Researcher: The target is Protein PBDC1 homolog, from Dikarya.

Target sequence: MSVPNTFDPENAQNLEDMEKQFAVKAVQQMTTYWSLLETRRGSSLRLTKMDDEIYEHFMETFPEFDPAATINEDEMKSKAGKERWRSFLMAYDKKVEDYNFGTLLRANPKFEYGEKETIFSVRMQFYAIEIARNRAGLNDWVYERAHPGEKKDSS

Starting minibinder sequence: ETLMERAKRSMEKAVKEKTPENIIEFIENLIKLVKENLKYFPKFIYYGLKLALLQVKTKKKSPKELKYLIIFLVALYKEIIDVLKSN

Modeller: Every structure and every change in binding here is a prediction, not a measurement.

Researcher: Where does the binder's Ile71Ser variant stand relative to the starting sequence?

Modeller: Behind it in predicted binding, so the start remains the parent sequence. The substitution trades a hydrophobic side chain on helix 4 for a small polar one. Neither version is placed reliably on the target, so contacts cannot explain the decline.

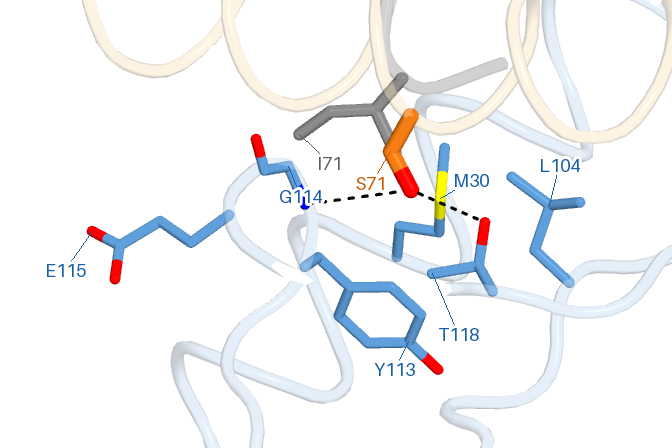
Ile71Ser is shown with target Met30, Tyr113 and Glu115, with the old side chain gray, the new one orange and target residues blue. Here and below, any dashes link polar atoms that lie close in one sampled model; the text goes by what most predictions agree on, which may be fewer bonds.

Researcher: What is the expected outcome of Ala75Met?

Modeller: Likely comparable to the parent sequence, which stays. Methionine adds a long, flexible nonpolar side chain to helix 4, but how the binder sits on the target remains uncertain.

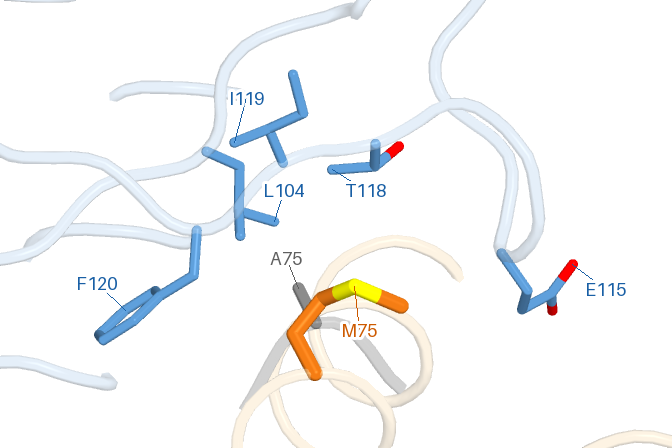
Ala75Met is shown with target Thr118, Ile119 and Phe120.

Researcher: Does the Val15Leu+Ile71Met design bind more tightly?

Modeller: No, predicted binding is essentially unchanged, and neither substitution is kept. Leu15, on helix 1, makes no lasting contact, while Met71 lies against target Tyr113 and Gly114. The parent sequence offers no dependable contacts for comparison.

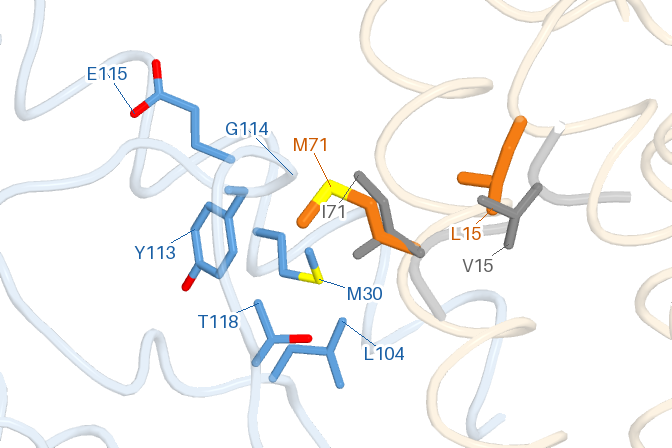
Val15Leu+Ile71Met is shown with target Tyr113, Gly114 and Glu115.

Researcher: What's Ala75Ser+Leu76Val likely to do to binding?

Modeller: Likely diminish it, so the pair is dropped. Serine and valine both favor helices less than the residues they replace, which might unsettle helix 4. Neither structure has a trustworthy placement, though, and the two effects cannot be separated.

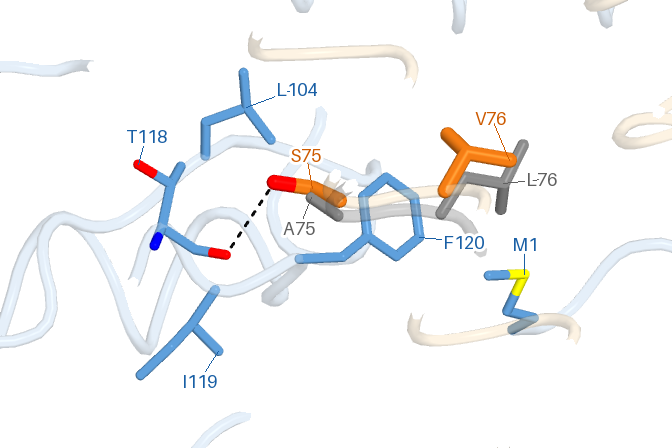
Ala75Ser+Leu76Val is shown with target Leu104, Thr118 and Phe120.

Researcher: With Lys18Arg, would the binder hold the target more firmly?

Modeller: No, it is expected to hold about as firmly as before, and Lys18 stays. The substitution preserves a positive charge in a binder loop, and the binding arrangement is unresolved with either residue.

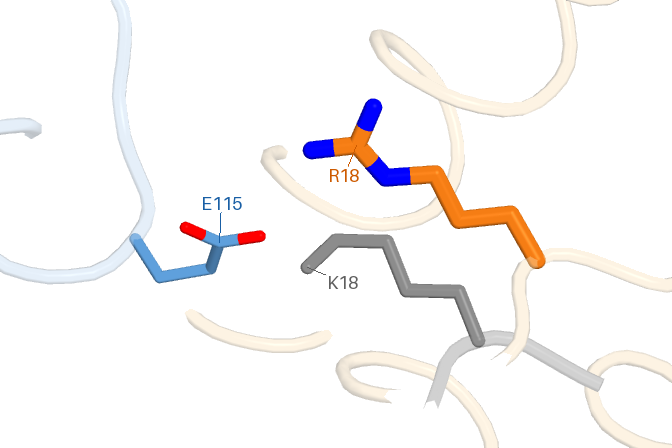
Lys18Arg is shown with target Glu115.

Researcher: Where does Phe44Tyr stand relative to the parent sequence?

Modeller: Far ahead in predicted binding, and it becomes the new parent sequence. With Phe44, on helix 3, the binder has no reliable placement. Tyr44 nestles against target Glu19, Phe22 and Phe101 and hydrogen-bonds to the backbone of target Gly102. Tyrosine adds only a hydroxyl, so a reasonable inference is that this group anchors the ring beside the target's aromatic residues.

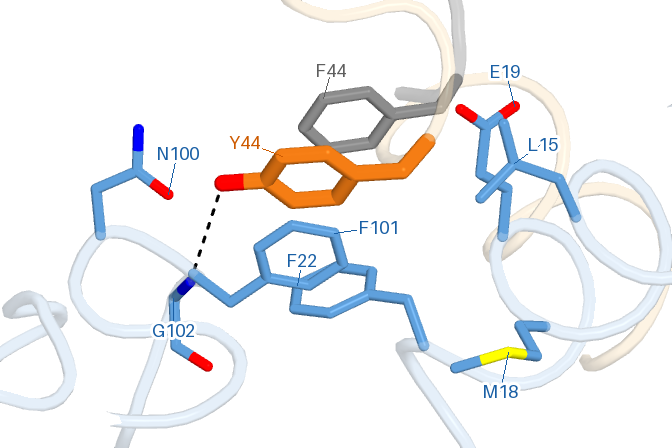
Phe44Tyr is shown with target Glu19, Phe22, Phe101 and Gly102.

Researcher: What outcome is expected from Tyr44Val+Ala52Ile?

Modeller: Binding is likely to be severely impaired, so the parent sequence stays. The binder no longer settles into a dependable position. Valine has neither the ring nor the hydroxyl of Tyr44, and isoleucine adds bulk on helix 3 where Ala52 only grazes target Ala23. Either could contribute.

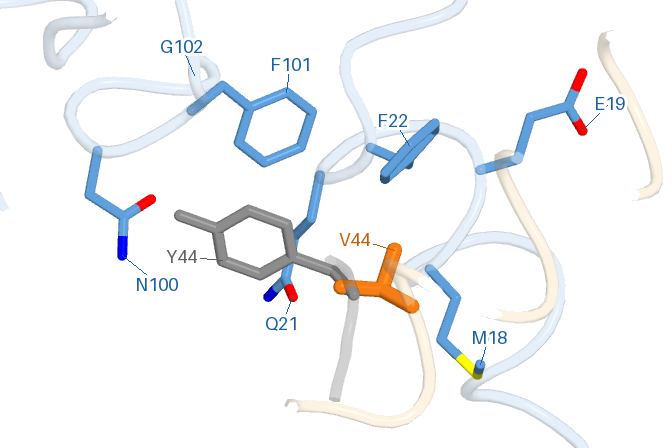
Tyr44Val is shown with target Phe22, Phe101 and Gly102.

Researcher: Does Ile70Tyr bind more tightly than the parent sequence?

Modeller: No, predicted binding is weaker, and Ile70 is retained. This helix 4 isoleucine just brushes target Glu115, whereas tyrosine presses against it. Meanwhile, binder Val15 and Ile71 lose their packing with that glutamate, and binder Lys18 loses its salt bridge to it. The large ring seems to displace more useful interactions than it supplies.

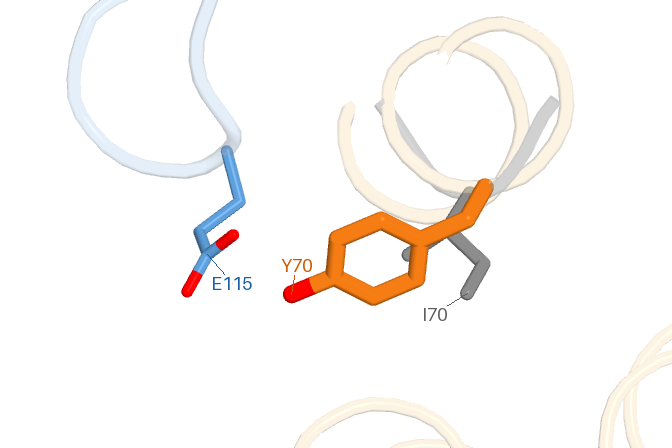
Ile70Tyr is shown with target Glu115.

Researcher: What's Lys78Arg likely to do?

Modeller: Likely enhance binding, and it joins Tyr44 in the parent sequence. Lys78, on helix 4, hydrogen-bonds to the backbone of target Thr118. Arginine keeps that bond, adds one to the backbone of target Glu115 and forms a salt bridge with target Glu73. Its broad guanidinium group can donate hydrogen bonds in several directions, which probably suits this cluster of oxygen atoms.

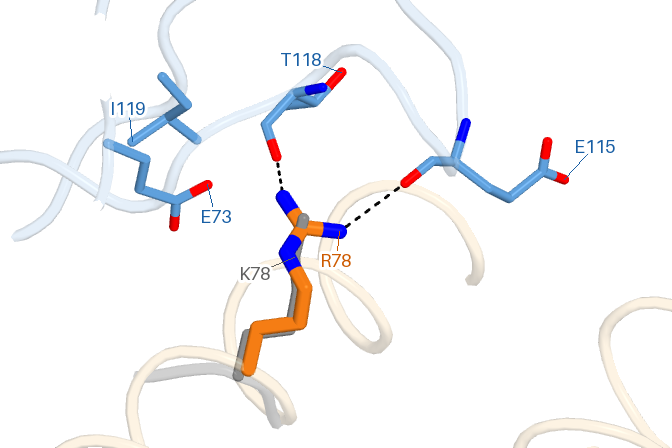
Lys78Arg is shown with target Glu73, Glu115 and Thr118.

Researcher: Would Val15Arg+Tyr44Asn give a firmer hold?

Modeller: No, the modelled hold is much less firm, and neither is kept. Arg15 preserves valine's contact with target Glu115 and adds a salt bridge to it, but sits near the like charge of target Lys116. Asn44 still touches target Glu19 and Phe22, yet loses Phe101 and the bond to Gly102. Binder Val74 also parts from target Glu115. Losing the tyrosine is a plausible cause, though this design does not isolate it.

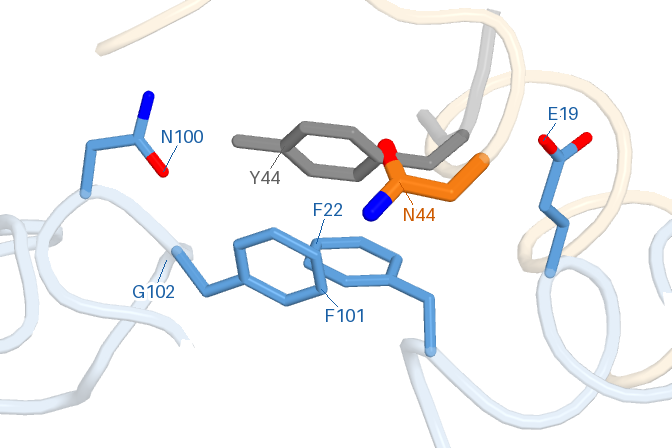
Tyr44Asn is shown with target Glu19, Phe22, Phe101 and Gly102.

Researcher: Where does Lys18Leu stand against the parent sequence?

Modeller: Far behind in predicted binding, so lysine stays. Lys18 reaches from its loop to form a salt bridge with target Glu115, while the uncharged leucine finds no consistent partner. As the only substitution, it suggests that this charge pairing matters a great deal.

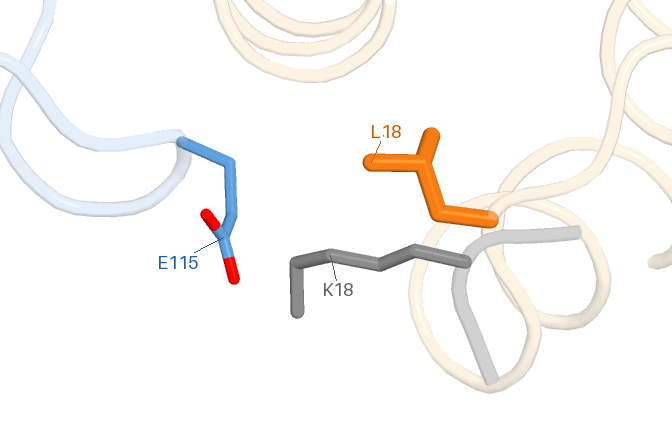
Lys18Leu is shown with target Glu115.

Researcher: What is the expected outcome of Lys18Ala+Glu79Leu?

Modeller: Likely much poorer binding, and the parent sequence is unchanged. Ala18 gives up the salt bridge to target Glu115. On helix 4, Leu79 still rests against target Phe120 but lacks glutamate's salt bridge to target Lys77, which pairs with binder Asp82 instead. Elsewhere, binder Tyr44 loses its bond to target Gly102, binder Ile71 its contact with target Glu115, and binder Arg78 its bridge to target Glu73. Given Lys18Leu, removing the lysine may be enough to explain this, leaving the part played by Leu79 unclear.

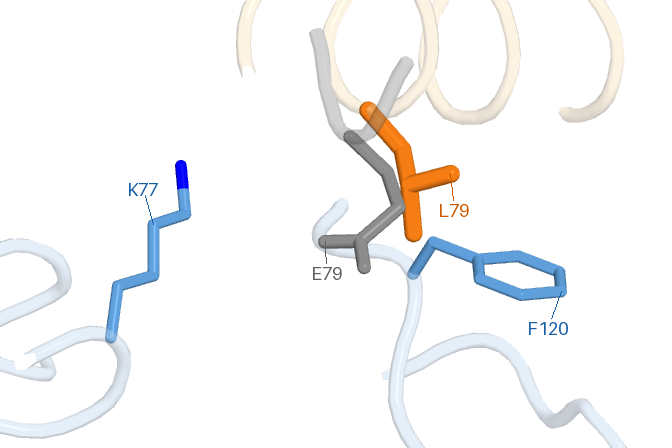
Glu79Leu is shown with target Lys77 and Phe120.

Researcher: Does Leu51Tyr bind more tightly?

Modeller: No, computed binding is about the same, and Leu51 stays. On helix 3, leucine already lies against target Lys20 and Gln21. Tyrosine keeps both and reaches target Val24, while binder Tyr47 picks up target Glu16. The added contacts bring no evident benefit, and they do not reveal why.

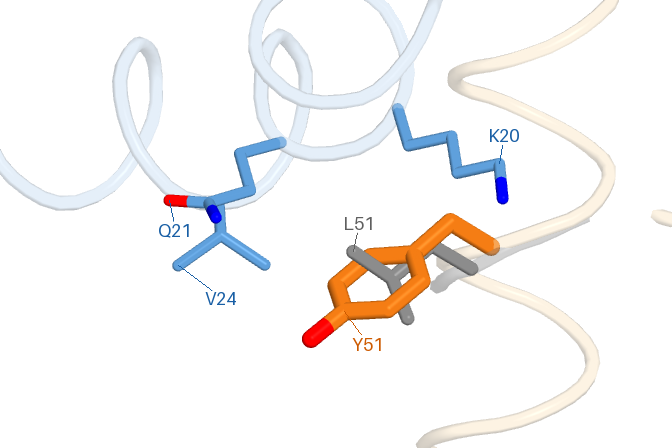
Leu51Tyr is shown with target Lys20, Gln21 and Val24.

Researcher: What's Ala75Thr+Leu76Phe likely to do to binding?

Modeller: Likely diminish it sharply, so both are discarded. Ala75 sits against target Thr118 and Phe120, and threonine also meets target Leu104 and Ile119. Leu76 contacts target Phe120, and phenylalanine adds target Phe22. However, the hydrogen bond from binder Tyr44 to target Gly102 disappears, as do the salt bridges from binder Arg78 to target Glu73 and from binder Asp82 to target Lys82. Binder Glu79 also comes near the like charge of target Glu73. The combined bulk may shift the binder enough to misalign its polar contacts.

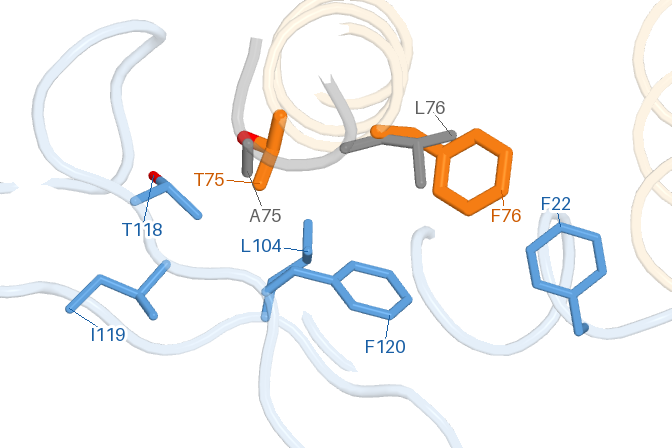
Ala75Thr+Leu76Phe is shown with target Phe22, Leu104, Ile119 and Phe120.

Researcher: With Glu79His+Asp82Ser, would the binder hold on more firmly?

Modeller: Yes, it is predicted to, and both substitutions enter the parent sequence. His79 stays against target Phe120 and replaces the salt bridge to target Lys77 with a hydrogen bond. Ser82, a turn along helix 4, gives up aspartate's bridge to target Lys82 and only skims target Lys77. Binder Ile70 gains packing with target Glu115, while binder Ile71 loses target Tyr113. Histidine's ring may suit the neighboring phenylalanine, but the contacts do not clearly explain the gain, and neither substitution can take sole credit.

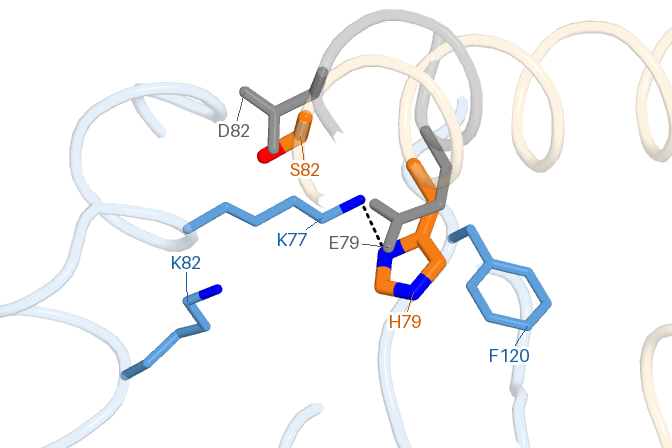
Glu79His+Asp82Ser is shown with target Lys77, Lys82 and Phe120.

Researcher: Which design is best overall?

Modeller: The one carrying Phe44Tyr+Lys78Arg+Glu79His+Asp82Ser. Its predicted binding is far better than that of the start, and its interface is modelled with confidence.

Final sequence: ETLMERAKRSMEKAVKEKTPENIIEFIENLIKLVKENLKYFPKYIYYGLKLALLQVKTKKKSPKELKYLIIFLVALYRHIISVLKSN

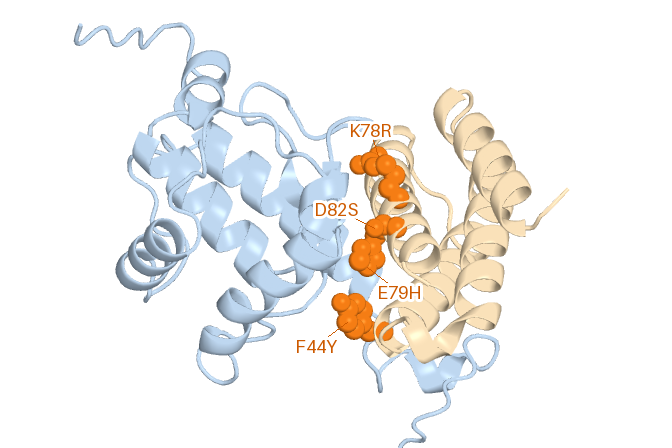
The final complex is shown with the target pale blue, the binder pale orange and the side chains that differ from the start as orange spheres.

Researcher: What does this target want from a binder?

Modeller: The predictions favor a nonpolar center with well-placed polar anchors. At binder position 44 they favor tyrosine, with its ring against target Phe22 and Phe101 and a hydrogen bond to the Gly102 backbone. Position 18 appears to need a positive charge for target Glu115, and position 78 does better with arginine, which reaches target Glu73 and nearby backbone. Histidine at 79 and serine at 82 are favored as a pair over the acidic residues.

In the center, binder Ile45, Phe72, Ala75 and Leu76 gather around target Phe120, while binder Tyr68 and Ile71 cover target Met30. Binder Tyr47 also hydrogen-bonds to the backbone of target Phe7. The roles of positions 45, 47, 68 and 72 rest on modelled contacts alone.

The predictions argue against removing the binder's charge at 18, placing tyrosine at 70 or placing serine at 71. Designs that replace Tyr44 with smaller residues, or alter 75 and 76 together, also fare worse, though that evidence comes from paired substitutions. Extra packing is not favored when it costs the anchoring hydrogen bonds and salt bridges.